Editing a minibinder against a Thermodesulfovibrio nucleotidyltransferase

The target is a putative nucleotidyltransferase from Thermodesulfovibrio, or possibly one domain of it.

Target sequence: MPEISKNQKNQIIHLLKTLLHNEEKVVFAYLYGSFIEQTFFNDIDIAIYCSEIESVFNFQADMKIKISNELINAGIDIAPDYIDLRVINNAPYDFLIEVLDRGVLIVDKNPELRTNLIEKVSLNYRINQIVLNEFYR

Starting binder sequence: SSEELAAERERLTRRIFALVRKMEKLADIYEENGGLSPDEREEFLALWKAKMATREELRAVVAQ

A model of the two together, with the target as the first chain:
């Protein structure tokens, strides 16, 4: 990862907000990982919840390239390899909890849909089994 | 304001997952020990009720 100033980090966040907001398929998006938690980071970690897409792999690859091109055009030389963009529609609940709890929300086009996901993910199977076994016999 | 409502949604979301993390620690104990002590059962129930109340509060904020 090239050395990135605090001002450049803020520029990246603003560019990502605008770019991802304008992507029709993006419903909500988070930044997470070292990019938001630490002064020095190896990757820009982006989690996106999408409407229907035909290929998750192609969408992720295309978005990395698009983001990198926009960053380079803004004078921030970050290659696509430093962008870890993940579609989270079917991610394991442990990962979703990490993103939803610790991440920074940067795009939210459907607060009701996102809240439904939060409720679903927080309805933890292990916890529900204890509730059923111990309190509803 | 829109910004105040968004901040409140995020605060409530973080509270929900904080409660889930506490309950998961009790779930680890449950699975290891084959149950919870009376004190642990009371703590788990209190956490569960708090989580459910927080979810209802979040739904109310989102509905605004």
């Amino acid at each position: 990862m090239p050395e990135i100033s605090k001002n450049q980090k803020n520029q990246i966040i603003h560019l990502l907000k605008t770019l991802l907001h304008n992507e029709e398929k993006v419903v909500f998006a988070y930044l997470y990982g070292s990019f938001i938690e630490q002064t020095f980071f190896n990757d820009i970690d982006i989690a996106i919840y999408c409407s229907e897409i035909e290929s998750v792999f192609n969408f992720q690859a295309d978005m990395k390239i698009k983001i990198s091109n926009e960053l380079i055009n803004a004078g921030i030389d970050i290659a696509p390899d430093y962008i870890d963009l993940r579609v989270i529609n079917n991610a394991p609940y442990d990962f979703l909890i990490e993103v939803l709890d610790r991440g920074v929300l940067i795009v939210d086009k459907n607060p009701e849909l996102r809240t439904n996901l939060i409720e679903k993910v927080s309805l933890n199977y292990r916890i529900n089994q204890i509730v059923l076994n111990e309190f509803y016999r | 304001s829109s910004e105040e409502l968004a901040a409140e949604r995020e605060r409530l979301t973080r509270r929900i997952f904080a409660l889930v993390r506490k309950m998961e620690k009790l779930a680890d104990i449950y699975e290891e020990n084959g149950g919870l002590s009376p004190d642990e059962r009371e703590e788990f129930l209190a956490l569960w009720k708090a989580k459910m109340a927080t979810r209802e509060e979040l739904r109310a904020v989102v509905a605004q």

All structures here are computed rather than measured, as is every verdict on whether an edit strengthens, weakens or maintains binding.

1. What does L45S do in the binder's second helix? Predicted binding is essentially unchanged. Leu45 rests against the target's Phe135, and the smaller, polar serine still reaches that ring, so a large hydrophobic side chain seems unnecessary here. The starting design remains the parent sequence, the best so far, on which each new candidate is built.

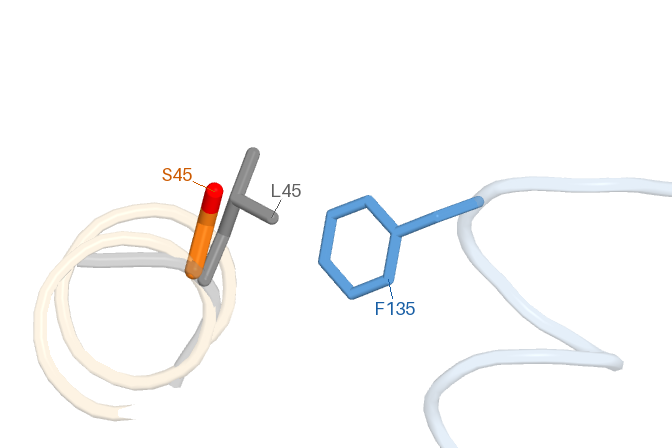
L45S beside the target's Phe135, with the old side chain in gray, the new one in orange and target residues in blue. Only one of the repeated predictions is pictured each time, with dashes for its possible hydrogen bonds; a bond that most other predictions lack is treated as absent in the text.

2. How does K51M, also in the second helix, fare? It greatly improves predicted binding and enters the parent sequence. Lys51 lies against the target's Ser122, whereas methionine only grazes it, and the binder's Leu58 gains contact with the target's Ile118. These small shifts do not explain so large a gain, though removing a charge from a partly buried site may help.

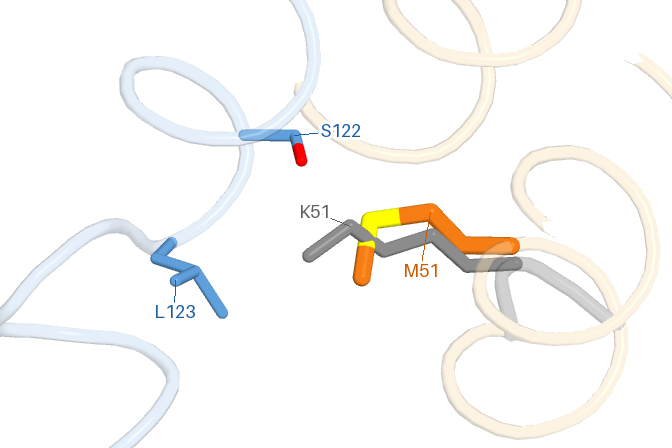
K51M with the target's Ser122 and Leu123.

3. What follows from E24S+F44V, one edit in each helix? Predicted binding is sharply reduced, and the parent sequence stands. Serine loses Glu24's hydrogen bond to the target's Asn124. Valine keeps Phe44's contacts with the target's Ile130 and Phe135 but misses Ile127 and Val131. Poorer coverage of this hydrophobic patch is a plausible cause, but the two edits cannot be separated.

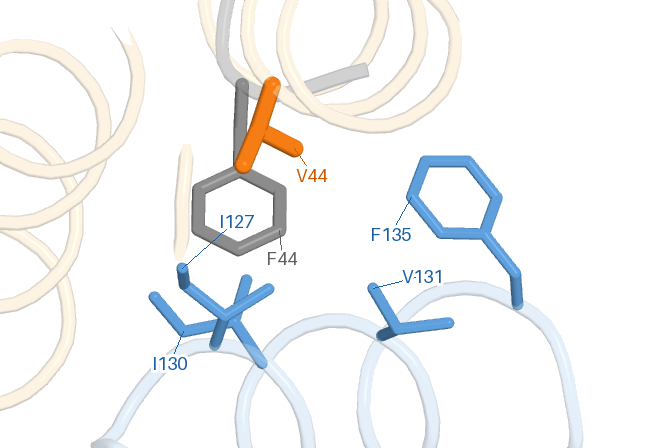
F44V with the target's Ile127, Ile130, Val131 and Phe135.

4. And V20A+R59F, again one in each helix? This candidate has much reduced predicted binding and is set aside. Alanine weakens Val20's contact with the target's Ser122. Arg59 forms a hydrogen bond to the target's Asn116 and a salt bridge with Glu119, and phenylalanine can supply neither, although it lies against Thr115 and Glu119. Either loss could contribute.

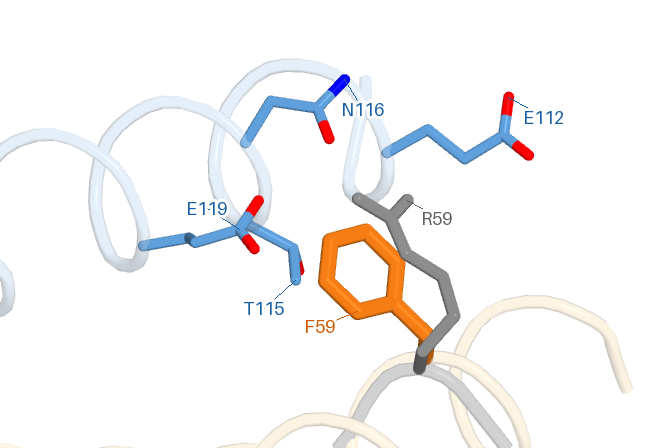
R59F with the target's Glu112, Thr115, Asn116 and Glu119.

5. What happens with R14K+F17M in the first helix? Predicted binding is improved, and both edits join the parent sequence. Arg14 only brushes the target's Asp101, while lysine donates hydrogen bonds to the backbone of Leu100, Asp101 and Gly103, where a helix ends and its free carbonyls can welcome a positive charge. Met17 keeps Phe17's contacts with the target's Ile97, Leu100, Asp101 and Val121 but gives up Ile118 and Ser122. The binder's Ile16 now meets Ile118. The gain belongs to the pair.

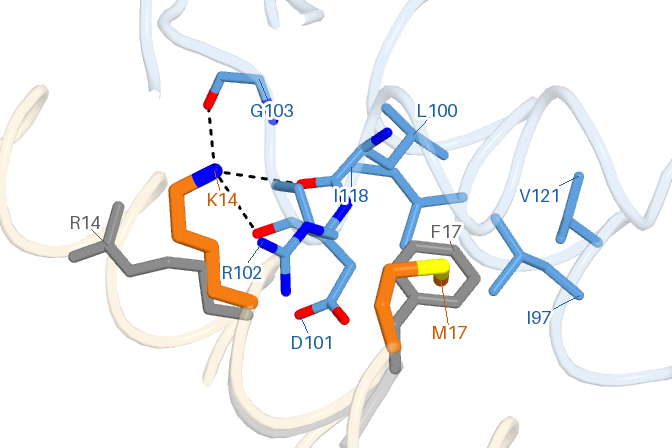
R14K+F17M with the target's Ile97, Leu100, Asp101, Gly103, Ile118 and Val121.

6. How does E24L in the first helix compare? Predicted binding stays about the same, so the parent sequence keeps Glu24. Leucine trades the hydrogen bond to the target's Asn124 for packing against Asn124, Arg126 and Ile127. That bond appears replaceable when a sizeable side chain takes over, which leaves open whether the small serine in candidate 3 did harm.

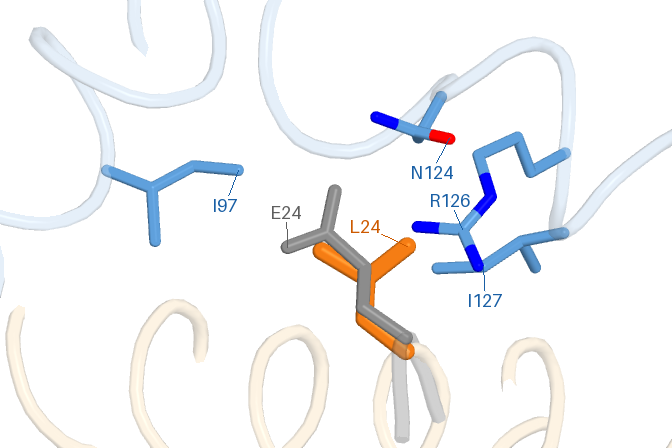
E24L with the target's Ile97, Asn124, Arg126 and Ile127.

7. What about L45K in the second helix? There is no real change in predicted binding, and Leu45 stays. Lysine lies against the target's Phe135 as leucine does, presumably using its hydrocarbon stem. With serine also tolerated, this looks like an edge position with little preference.

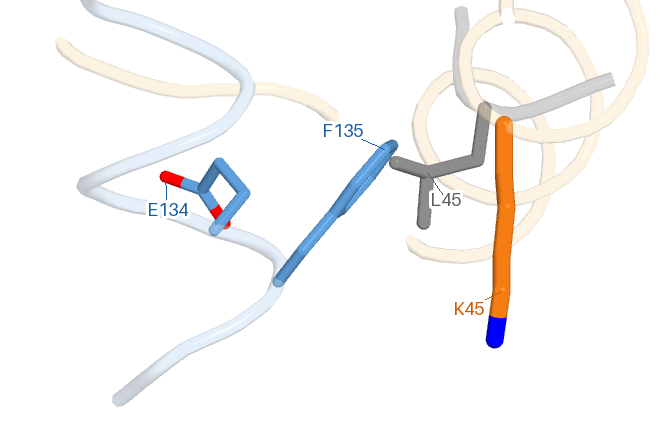
L45K with the target's Glu134 and Phe135.

8. What comes of F44H+R55K, both in the second helix? Predicted binding is greatly reduced, and neither edit is kept. In the parent sequence, Phe44 covers the target's Ile127, Ile130 and Val131, while Arg55 lies along Glu119 and Leu123. The candidate cannot be placed reliably on the target, so its contacts are unknown. Polar histidine may suit the hydrophobic patch poorly, but Lys55 could share the blame.

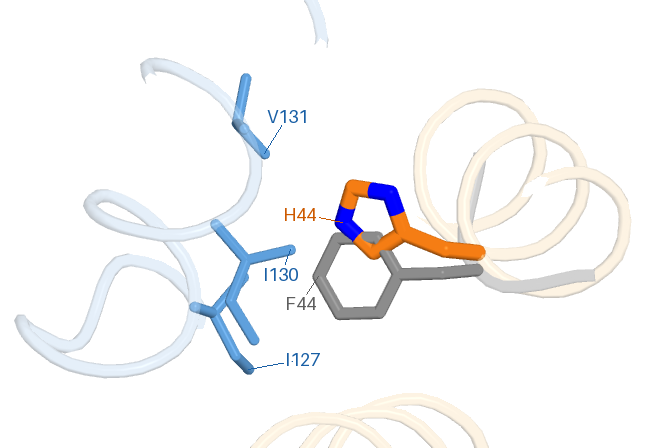
F44H with the target's Ile127, Ile130 and Val131, the candidate overlaid on the parent sequence's pose.

9. Where does E31K+R59P, one edit in each helix, lead? To a steep reduction in predicted binding, so the parent sequence is retained. Lys31 abandons Glu31's salt bridge with the target's Arg126, a charge it would tend to repel. Pro59 loses arginine's salt bridges with the target's Glu112 and Glu119 and its hydrogen bond to Asn116. Proline also tends to disrupt helices, and the share of each effect is unknown.

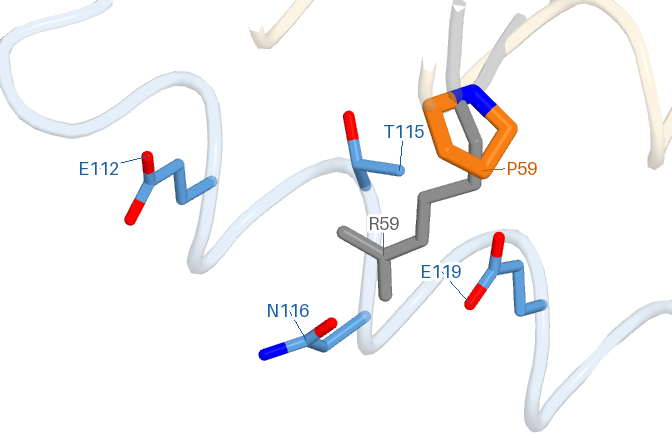
R59P with the target's Glu112, Thr115, Asn116 and Glu119.

10. What does R21G do in the first helix? It leaves predicted binding about unchanged and is not adopted. Arg21 touches the target's Ile97 and forms salt bridges with Glu98 and Asp101, while glycine makes no lasting contact. Relief of repulsion from the target's Arg102 may compensate, as may new contacts from the binder's Glu24 to Ile97 and Arg126. A well-connected residue can still be dispensable.

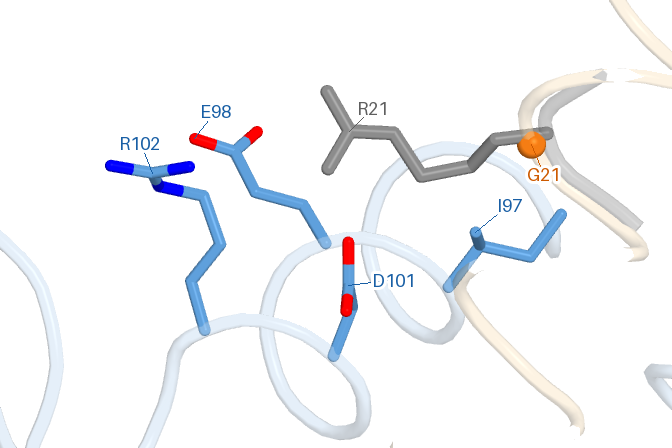
R21G with the target's Ile97, Glu98, Asp101 and Arg102.

11. How does D28E+W48Q, spanning both helices, turn out? Predicted binding is heavily reduced, and the pair is discarded. Glu28 keeps the charge of Asp28 but loses its salt bridge with the target's Arg126. Trp48 spreads over the target's Leu123, Ile127 and Val131, whereas the smaller, polar glutamine just skims Val131. Both lost charge pairing and lost hydrophobic cover may matter.

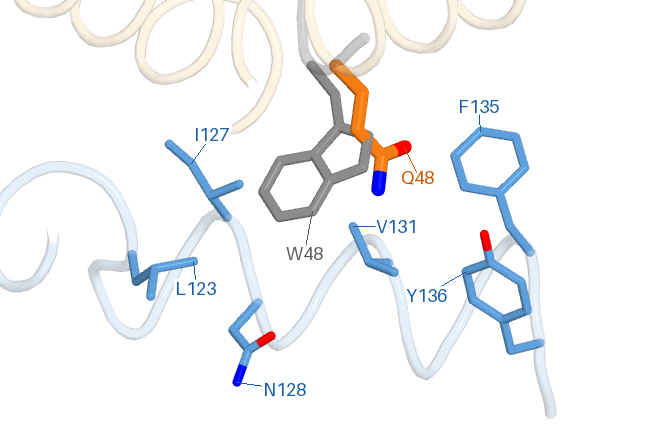
W48Q with the target's Leu123, Ile127, Val131 and Phe135.

12. What is the effect of A27V+R41F, in the first and second helices respectively? Predicted binding is much the same, and the parent sequence stays. Valine turns Ala27's faint contacts into packing against the target's Arg126, Ile127 and Ile130. Phe41 still touches the target's Glu134 but loses Arg41's salt bridge and backbone hydrogen bond there, along with its unfavorable closeness to Arg137. The edits may offset each other, or both may be neutral.

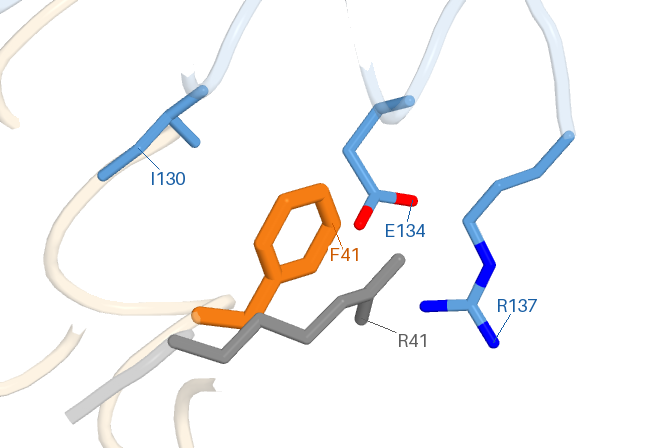
R41F with the target's Ile130, Glu134 and Arg137.

13. What about V62R, near the end of the second helix? Predicted binding is reduced, so Val62 is kept. Valine sits against the target's Glu112 and Thr115, while arginine forms salt bridges with Glu112 and Glu119 and a hydrogen bond to Asn116. However, the binder's Arg59 already uses those partners in the parent sequence, and its Glu10 now loses the target's Tyr30 and Leu105. The new bonds may be redundant and come at a cost elsewhere.

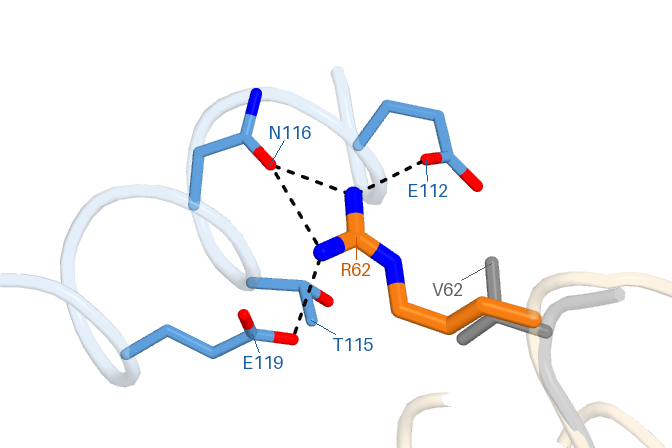
V62R with the target's Glu112, Thr115, Asn116 and Glu119, the old binder overlaid on the new pose.

14. How does R55M in the second helix fare? This edit improves predicted binding and passes into the parent sequence. Arg55 lies along the target's Glu119 and Leu123 without forming a salt bridge, while methionine contacts Glu119 and the hydrophobic Ile118. The site seems to favor nonpolar packing over charge, which is compatible with the Lys55 result in candidate 8.

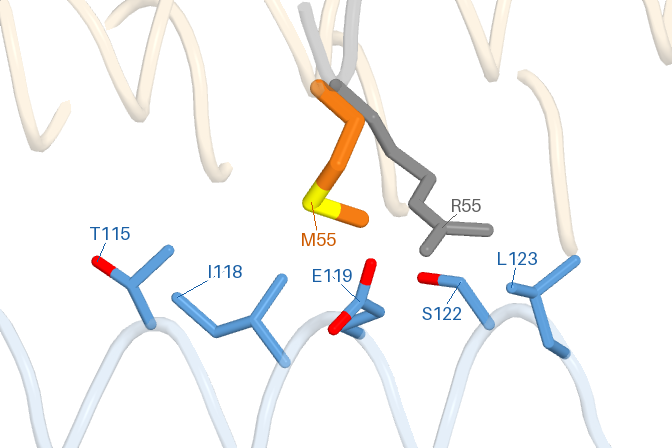
R55M with the target's Ile118, Glu119, Ser122 and Leu123.

15. What happens with R59T, a turn further along? Predicted binding is strongly reduced, and Arg59 stays. Short, uncharged threonine loses arginine's contact with the target's Thr115, its hydrogen bond to Asn116 and its salt bridge with Glu119, and the binder shifts position. This single edit suggests that Arg59 is an anchor, consistent with candidates 4 and 9.

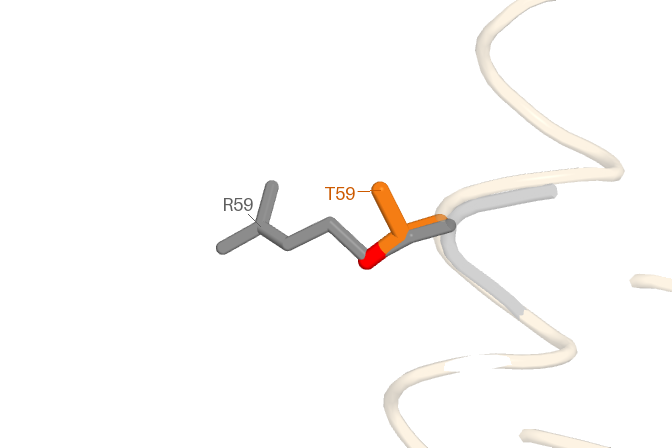
R59T with the old binder overlaid on the new pose and no target residue near enough to draw.

16. What does K14L+L58R, one edit in each helix, bring? A large reduction in predicted binding, and neither edit is carried forward. Leucine's side chain cannot make Lys14's hydrogen bonds to the target's backbone at Leu100, Asp101 and Gly103. Arg58 gains hydrogen bonds to the target's Thr115 and Asn116 and a salt bridge with Glu119, but forfeits Leu58's contact with Ile118. The added polar contacts apparently fail to cover these losses, though neither edit is tested alone.

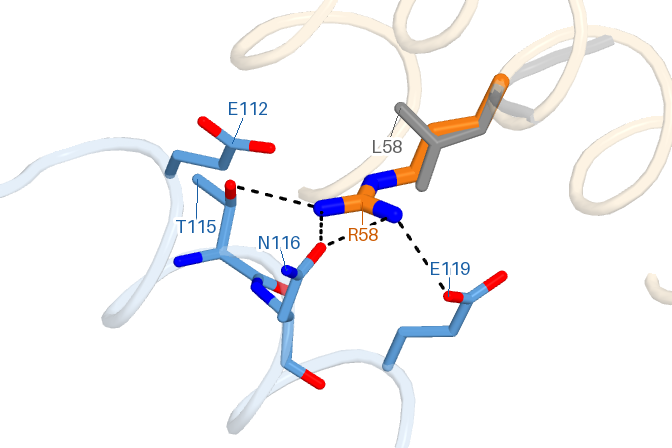
L58R with the target's Glu112, Thr115, Asn116 and Glu119, the old binder overlaid on the new pose.

The best design is candidate 14, which carries R14K+F17M+K51M+R55M. Its predicted binding is greatly improved over the start, and its interface is modelled with confidence.

Final binder sequence: SSEELAAERERLTKRIMALVRKMEKLADIYEENGGLSPDEREEFLALWKAMMATMEELRAVVAQ

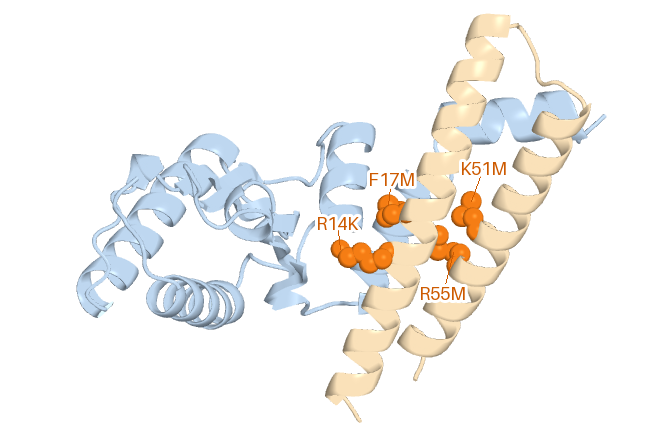
The whole final complex, with the target in pale blue, the binder in pale orange and side chains that differ from the start as orange spheres.

What does this target want from a binder? The predictions favor nonpolar side chains along the middle of the interface. The binder's Met51 and Met55, each supported by a single edit, face the target's Ile118, Glu119, Ser122 and Leu123. Large aromatics at binder positions 44 and 48 cover the patch around the target's Ile127 and Val131, and Leu58 meets Ile118, although the evidence for these comes from paired edits.

The predictions favor positive charge at particular sites. The clearest is the binder's Arg59, reaching the target's Asn116 and Glu119. Lys14, favored together with Met17, binds the target's backbone around Asp101 in the model. The binder's Asp28 and Glu31 complement the target's Arg126 and are reasonable to keep, though neither is tested alone. Binder positions 21 and 45 look tolerant, and position 24 accepts leucine.

The predictions argue against replacing Arg59, placing smaller or polar residues at 44 and 48, and crowding another arginine into 58 or 62. Extra salt bridges alone do not ensure better predicted binding.